The target was a DUF6916 domain-containing protein from Roseovarius.

Target sequence: MKLTAALFEPHVGEDIIVHLDDGTPFPLKLENVNRATGPTAQGPDTDAADCTVFSLGLAGPPQPVIKALTYPMTLPGHDPIHLFISPHAQDDDATYYNIAVT

Starting nanobody, numbered sequentially along its chain: QVQLVESGGGLVQAGGSLRLSCGASGTDYIFNRMGWYRQASGKQRELVASIYTRGSTDYADSVKGRFTISRDNAKNTVYLQMNSLKPEDTAVYYCKAHYYGIFGVDVYWGQGTQVTVSS

Structure prediction before any mutation:
Amino acid sequence: MKLTAALFEPHVGEDIIVHLDDGTPFPLKLENVNRATGPTAQGPDTDAADCTVFSLGLAGPPQPVIKALTYPMTLPGHDPIHLFISPHAQDDDATYYNIAVT
Amino acid sequence: QVQLVESGGGLVQAGGSLRLSCGASGTDYIFNRMGWYRQASGKQRELVASIYTRGSTDYADSVKGRFTISRDNAKNTVYLQMNSLKPEDTAVYYCKAHYYGIFGVDVYWGQGTQVTVSS
């Protein structure tokens, strides 16, 4: 299945569930979908707008910090997908993660 | 330089209302998330409410139905309408904003505004 930015954009402000190695569900808040804006980013937000290069910005609790790995993830209303996620920043209130889709 | 400045705090009787504002200066950013946190004396800081650019919101259970977060993207400002205030709402209230750029997330905090609710 080919992932697009439009799949995620309606879910900003909702949880994406990361399924950890031990099966523990780990909710992360989807805070941003950032579309690639160069020559490869074209079209509207509809299904015909095939923006397949984008990133997701997510936030979770400050602890624990999950390791940079590929995990099964559940987006509400969809079958699990496998995405590589990495921690990028942290403050007293949250750890911030990025998923790059290319 | 980006600055977040809170206003609207003060002393109010229990059952009263206040409206907090947080304006951003020094940037043209449209923040991906803006929110309010509070810290009562001797307690850890806690999320009160957050709002995203597309308008979705999240609230702490203790404030649901009493507090309403809103934003004005044209003014780069977030508001917290606080109704039916209780002494337990007494805290310093902080504005927080997240901006997701091409190199990652930038996180900004305000200096805080005191809210005191007397019985």
């Amino acid at each position: 299945m080919k992932l697009t930015a439009a799949l995620f954009e309606p879910h900003v402000g909702e949880d994406i569930i990361v399924h950890l190695d031990d099966g523990t569900p780990f909710p992360l808040k989807l805070e941003n979908v950032n579309r690639a804006t160069g020559p490869t980013a074209q079209g509207p937000d509809t299904d015909a707008a095939d923006c397949t290069v984008f990133s997701l910005g997510l936030a979770g609790p400050p602890q624990p910090v999950i390791k940079a790995l590929t995990y099964p993830m559940t987006l509400p209303g969809h079958d699990p997908i496998h995405l590589f996620i990495s921690p990028h920043a942290q403050d007293d209130d949250a750890t911030y993660y990025n998923i790059a889709v290319t | 330089q980006v600055q977040l400045v809170e206003s609207g705090g003060g002393l109010v009787q229990a059952g009263g209302s206040l409206r907090l504002s947080c304006g951003a200066s020094g940037t043209d950013y449209i923040f991906n998330r803006m929110g309010w946190y509070r810290q009562a004396s001797g307690k850890q800081r806690e999320l009160v409410a957050s709002i995203y650019t597309r308008g979705s919101t999240d609230y702490a259970d203790s404030v649901k139905g009493r507090f309403t977060i809103s934003r004005d993207n044209a003014k780069n400002t977030v508001y917290l309408q606080m109704n039916s205030l209780k002494p337990e709402d007494t805290a310093v209230y902080y504005c927080k904003a997240h901006y997701y750029g091409i190199f990652g997330v930038d996180v900004y905090w305000g200096q805080g505004t005191q809210v005191t609710v007397s019985s």

Every structure and outcome here came from computation, and none was measured in an experiment.

The first mutant changed the binder's Arg33 to Lys, in CDR1, and as far as predicted binding went, this was neutral. Arginine had formed a salt bridge with the target's Glu31, and lysine kept it while also resting against that glutamate. Either positive side chain seemed to serve. The starting sequence remained the working design.

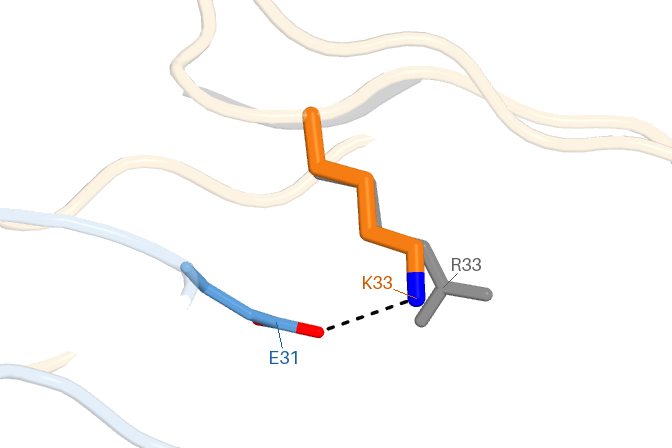
Arg33 to Lys beside the target's Glu31, with the old side chain in gray, the new one in orange and target residues in blue. These views use one predicted model apiece and draw its polar contacts as dashes; the text follows the consensus of the predictions, so the two can differ.

With Arg54 changed to Glu in the binder's CDR2, predicted binding trailed that of the working design. Both side chains lay against the target's Val12, and CDR3 even gained backbone hydrogen bonds to the target's Asn34, so the contacts did not explain the loss. Perhaps the new negative charge sat uncomfortably near the target's Glu9 and Glu14. Arginine stayed.

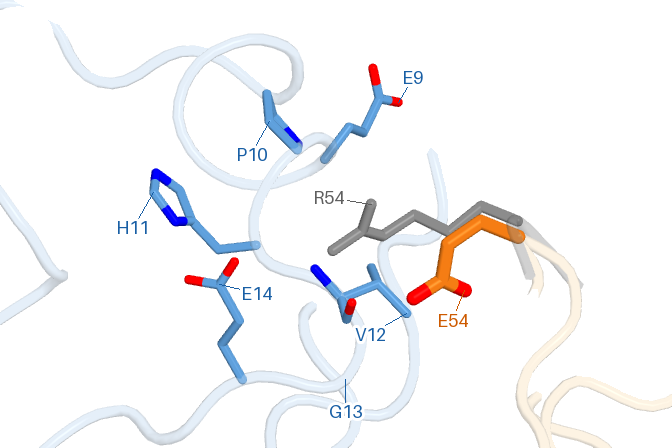
Arg54 to Glu, with the target's stretch from Glu9 to Glu14.

When the binder's Ser56, also in CDR2, was changed to Leu, binding was expected to be poorer. Serine had hydrogen-bonded to the backbone of the target's Val12, whereas leucine, with no hydroxyl, leaned on neighboring Gly13. The binder also lost a salt bridge from Asp58 to the target's Lys29 and a hydrogen bond from His98 to the target's Tyr96. The branched side chain may have unsettled the wider fit, and it was not kept.

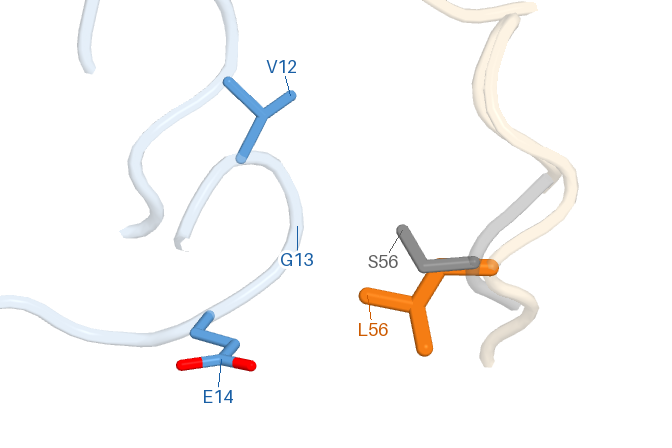
Ser56 to Leu near the target's Val12, Gly13 and Glu14.

In the model, changing Tyr52 to Ile in CDR2 appeared to leave the binder far worse at binding. The tyrosine had spread across the target's Val12, Gly13 and Glu31, but isoleucine reached only Gly13. The binder's Ser56, Asp58 and His98 each lost a polar contact, although its Tyr100 found new partners. A broad ring probably supported this surface in a way that a short, branched side chain could not, and tyrosine was retained.

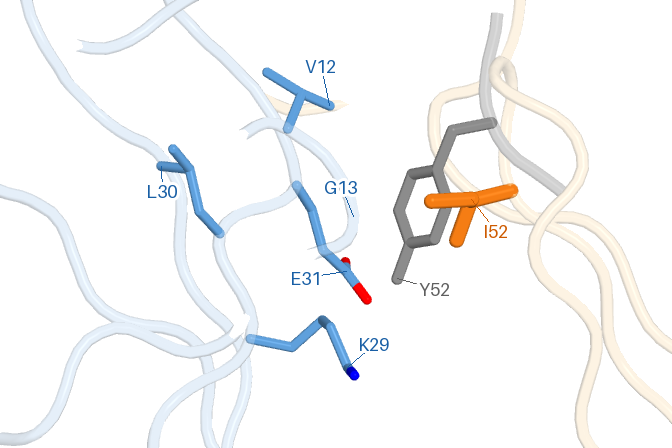
Tyr52 to Ile among the target's Val12, Gly13, Lys29, Leu30 and Glu31.

Changing His98 to Asp, in the binder's CDR3, was predicted to be a major setback. Histidine had hydrogen-bonded to the target's Glu31 and Tyr96 and pressed against that tyrosine. The mutant could not be placed reliably on the target, so its contacts were unknown. Plausibly, aspartate both removed a hydrogen-bond donor and set one negative charge against another. The change was dropped.

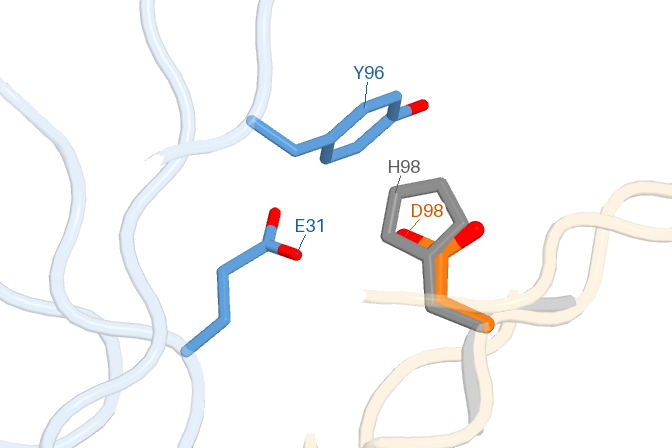
His98 to Asp, laid onto the earlier design's pose, with the target's Glu31 and Tyr96.

The mutant with Val105 changed to Glu, further along CDR3, was predicted to associate with the target far less readily than the working design. Valine had offered a small nonpolar surface to the target's Tyr96. With glutamate, no trustworthy bound arrangement emerged. The likely difficulty was the cost of partly burying a charge against an aromatic ring, and valine kept its place.

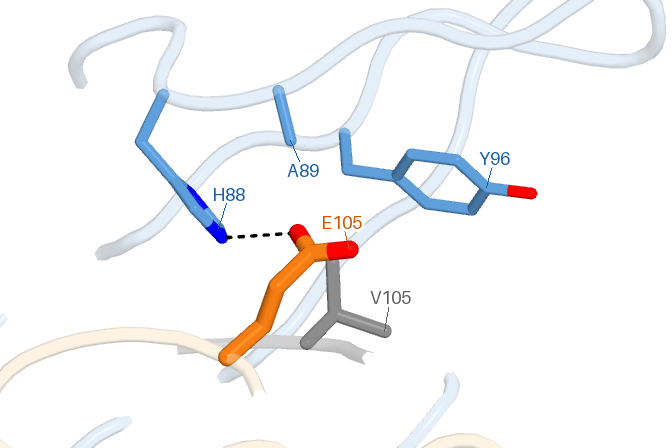
Val105 to Glu near the target's His88, Ala89 and Tyr96.

For predicted binding, changing the binder's Tyr100 to Arg was severely detrimental. This CDR3 tyrosine had lain over the target's Glu31, Asn32 and Gly57, with a hydrogen bond to the glutamate. Arginine might have seemed a natural partner for that acid, yet the modelled complex was too uncertain to interpret. Opposite charge alone apparently could not replace the fit of the ring, so arginine was set aside.

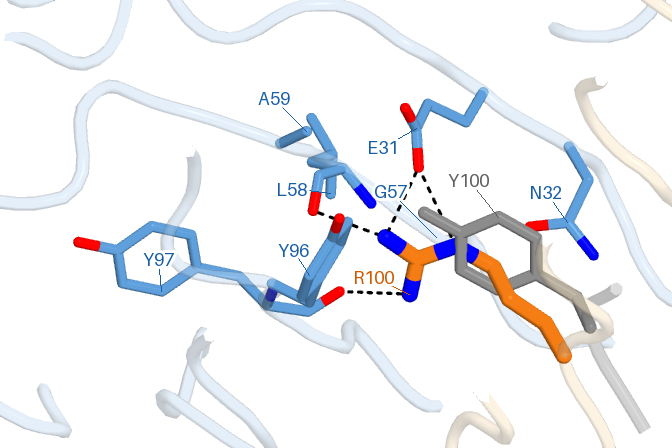
Tyr100 to Arg, with target residues including Glu31, Asn32, Gly57 and Tyr96.

With the same Tyr100 changed to Leu, computed binding fell behind that of the working design. Leucine touched the target's Glu31, Gly57, Leu58 and Tyr96, and its backbone bonded to the target's Asn32 and Asn34. However, the hydrogen bond to Glu31 was gone, the binder's Tyr52 and Ser56 let go of the target's Val12, and its His98 lost the bond to the target's Tyr96. The new contacts seemingly did not repay those losses, and tyrosine stayed.

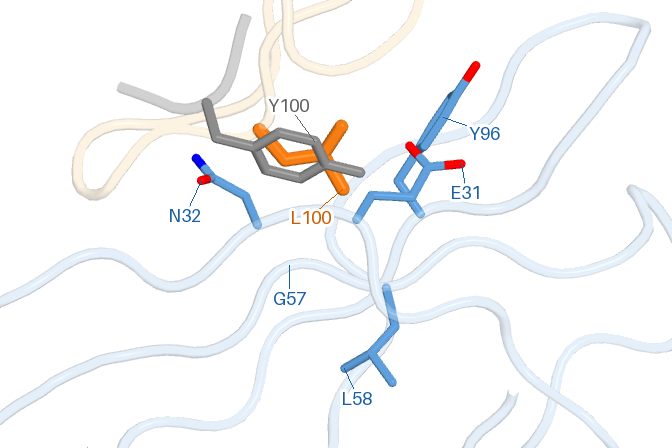
Tyr100 to Leu amid the target's Glu31, Asn32, Gly57, Leu58 and Tyr96.

When the binder's Asp58 was changed to Asn, back in CDR2, binding was expected to be comparable. Aspartate had made a salt bridge with the target's Lys29, while the neutral amide only grazed that lysine and the target's Gly13. The bridge therefore seemed to contribute little, as often happens when water competes for both charges. The working design was unchanged.

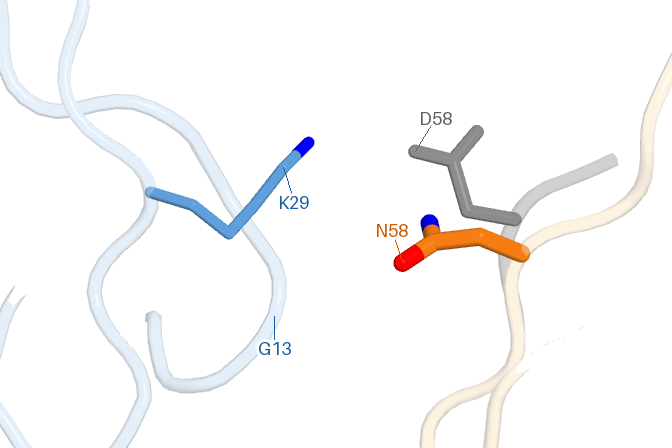
Asp58 to Asn beside the target's Gly13 and Lys29.

In the model, changing Tyr100 to Met in CDR3 left the binder much worse at binding. Methionine made the same contacts as leucine had, and likewise gave up the hydrogen bond to the target's Glu31. The binder's Ser56 and His98 again lost a hydrogen bond each. Together, the replacements suggested a need for tyrosine's combination of ring and hydroxyl, though the contacts did not clearly explain why methionine fared worse than leucine. It was not carried forward.

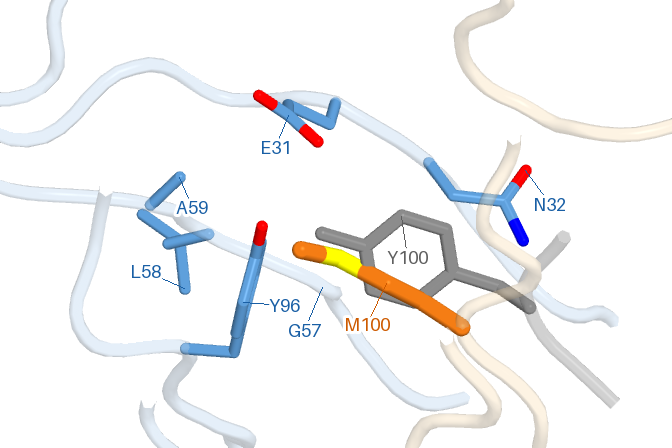
Tyr100 to Met, with the target's Glu31, Asn32, Gly57, Leu58, Ala59 and Tyr96.

Changing the binder's Tyr52 to Asn, in CDR2, was predicted to be a setback. Asparagine only brushed the target's Val12 and Gly13, which the ring had covered. The binder's His98 and Tyr100 lost their hydrogen bonds to the target's Glu31, its Ser56 lost the bond to the target's Val12, and its Arg33 came close to the like charge of the target's Lys29. Although less damaging than isoleucine, this again suggested that the ring steadied its neighbors. Tyrosine remained.

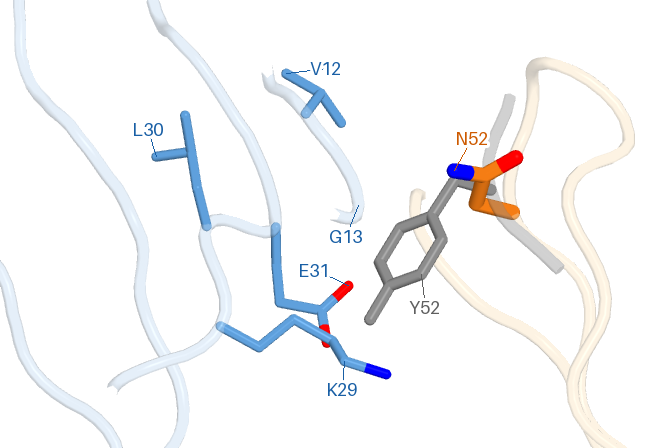
Tyr52 to Asn facing the target's Val12, Gly13, Lys29, Leu30 and Glu31.

The mutant with Ser56 changed to Met in CDR2 was predicted to associate about as readily as the working design. Like leucine, methionine traded the hydrogen bond to the target's Val12 for contact with Gly13 next door, but this time nothing was lost elsewhere. The serine's bond thus looked dispensable, and a flexible, unbranched chain was perhaps easier to accommodate than leucine. With no clear gain, serine was kept.

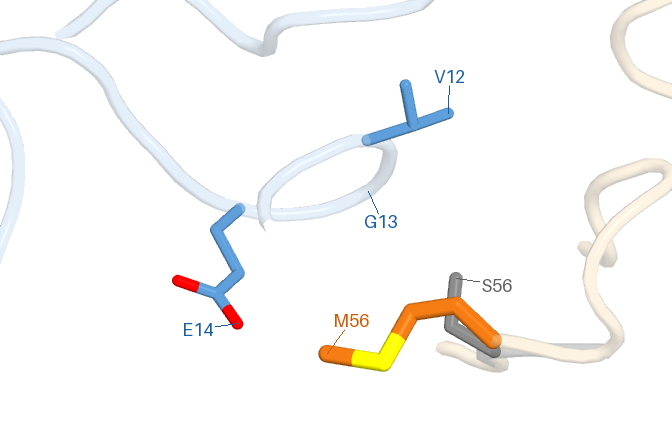
Ser56 to Met alongside the target's Val12, Gly13 and Glu14.

As far as modelled binding went, changing the binder's Lys96 to Met was highly detrimental. From the base of CDR3, lysine had formed a salt bridge with the target's Asp91 and a hydrogen bond with the target's Tyr96. Methionine offered similar bulk without the charged tip, and the mutant found no convincing position on the target. That pointed to the amino group as the important feature, and lysine stayed.

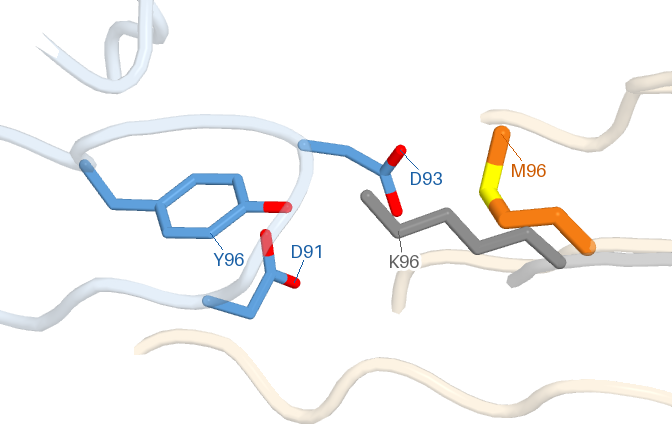
Lys96 to Met near the target's Asp91, Asp93 and Tyr96.

With the binder's Arg54 changed to Asn in CDR2, predicted binding surpassed that of the working design. Asparagine preserved arginine's contact with the target's Val12 and added a hydrogen bond to its backbone, while the binder's Ser56 gave up its own bond there. A short, neutral amide seemed to suit this backbone better than either arginine or glutamate had. This mutant became the working design.

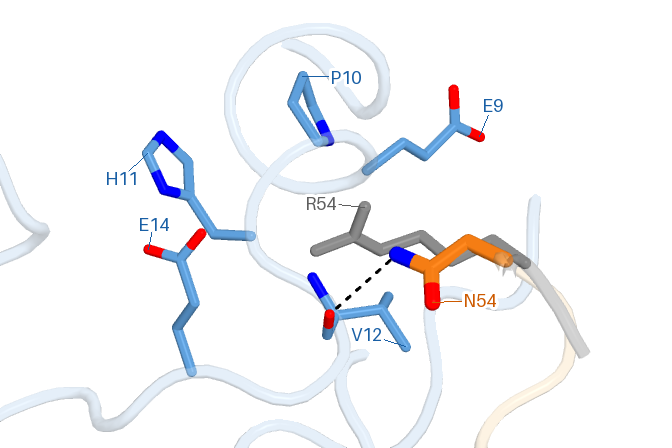
Arg54 to Asn, with the target's Glu9, Pro10, His11, Val12 and Glu14.

When Gly101 in that design's CDR3 was changed to Leu, binding was expected to be much the same. Glycine had scarcely reached the target's Asn34, whereas leucine bonded to it through the main chain. The binder's Ile102 also gained backbone hydrogen bonds to the target's Ser55 and Asn98, and its Val105 met the target's His88. Why these additions brought no clear benefit was not evident from the contacts. Glycine was retained.

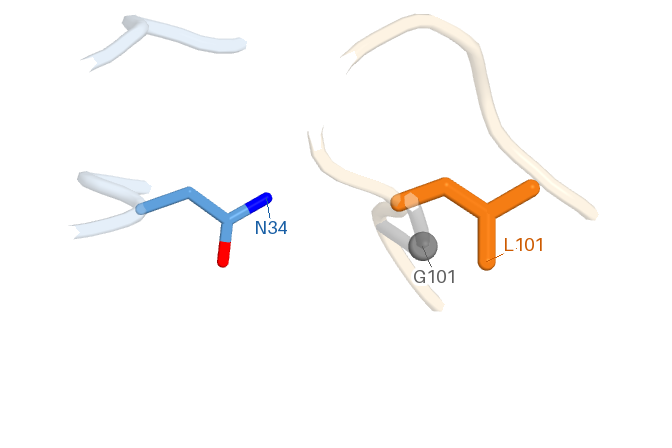
Gly101 to Leu beside the target's Asn34.

In the model, changing Ile102 to Phe in CDR3 appeared to make the binder better at binding. Isoleucine had made no consistent contact, but phenylalanine settled against the target's Asn34, Ala36, Phe54 and Ser55, with backbone hydrogen bonds to the target's Ser55 and Asn98. On either side, the binder's Gly101 and Phe103 gained backbone bonds to the target's Asn34 and His88, respectively. The larger, flatter side chain probably anchored the loop on a patch that isoleucine had left uncovered. Phe102 joined Asn54 in the working design.

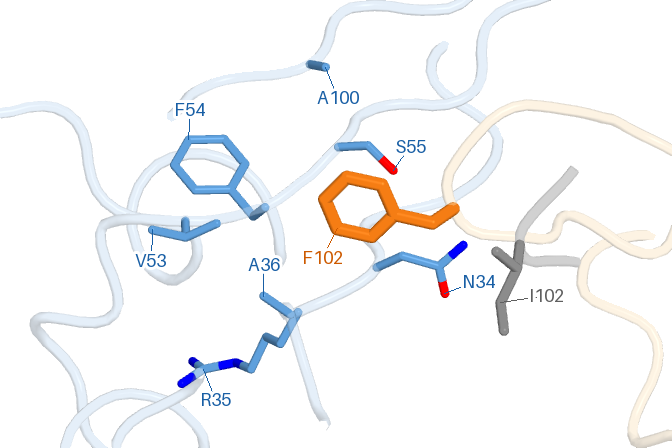
Ile102 to Phe, with target residues including Asn34, Ala36, Phe54 and Ser55.

Changing that Phe102 to Tyr was predicted to be a wash. Tyrosine kept all of phenylalanine's contacts and added a hydrogen bond to the backbone of the target's Phe54, while the binder's Arg33 lost its packing against the target's Glu31. The ring seemed to be what mattered, with the hydroxyl perhaps merely exchanging a bond to water for a bond to protein. Phenylalanine stayed.

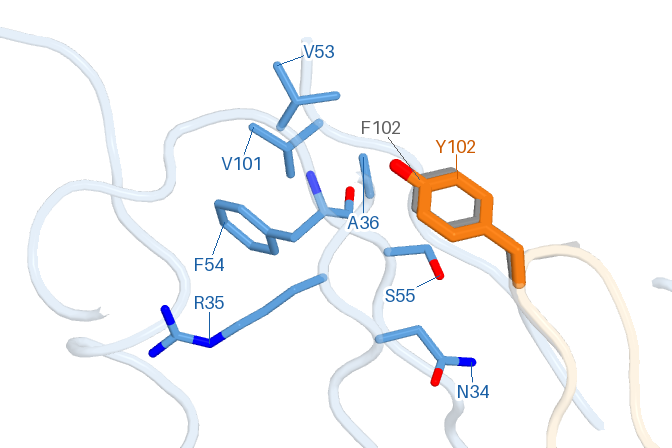
Phe102 to Tyr, with target residues including Asn34, Ala36, Val53, Phe54 and Ser55.

The best design overall carried two changes, Arg54 to Asn and Ile102 to Phe. It was predicted to bind far better than the starting nanobody, and its interface was modelled with confidence.

Final sequence: QVQLVESGGGLVQAGGSLRLSCGASGTDYIFNRMGWYRQASGKQRELVASIYTNGSTDYADSVKGRFTISRDNAKNTVYLQMNSLKPEDTAVYYCKAHYYGFFGVDVYWGQGTQVTVSS

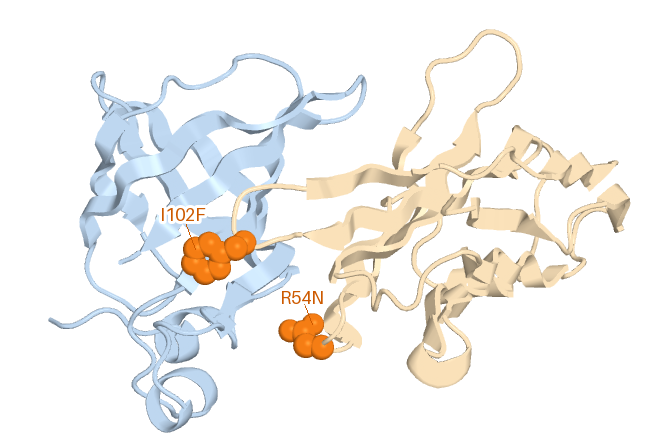
The whole final complex, with the target in pale blue, the binder in pale orange, and the binder's changed side chains, Asn54 and Phe102, as orange spheres.

Taken together, the predictions favored an interface carried largely by CDR3. They called for a positive lysine at binder position 96, facing the target's Asp91 and Asp93, and for histidine at 98 and tyrosine at 100, both hydrogen-bonding to the target's Glu31. They also favored an aromatic ring at binder position 102, against the target's Asn34, Ala36, Phe54 and Ser55, and a nonpolar valine at binder position 105, against the target's Tyr96. In CDR2, they preferred the broad ring of Tyr52 and the short amide of Asn54, both meeting the target's Val12.

There was more freedom elsewhere in the binder: position 33 accepted arginine or lysine, 56 serine or methionine, 58 aspartate or asparagine, and 101 glycine or leucine. The predictions argued against acids at binder positions 54, 98 and 105, against leucine at 56, against removing the charge at 96, and against trading Tyr52 or Tyr100 for side chains without a ring.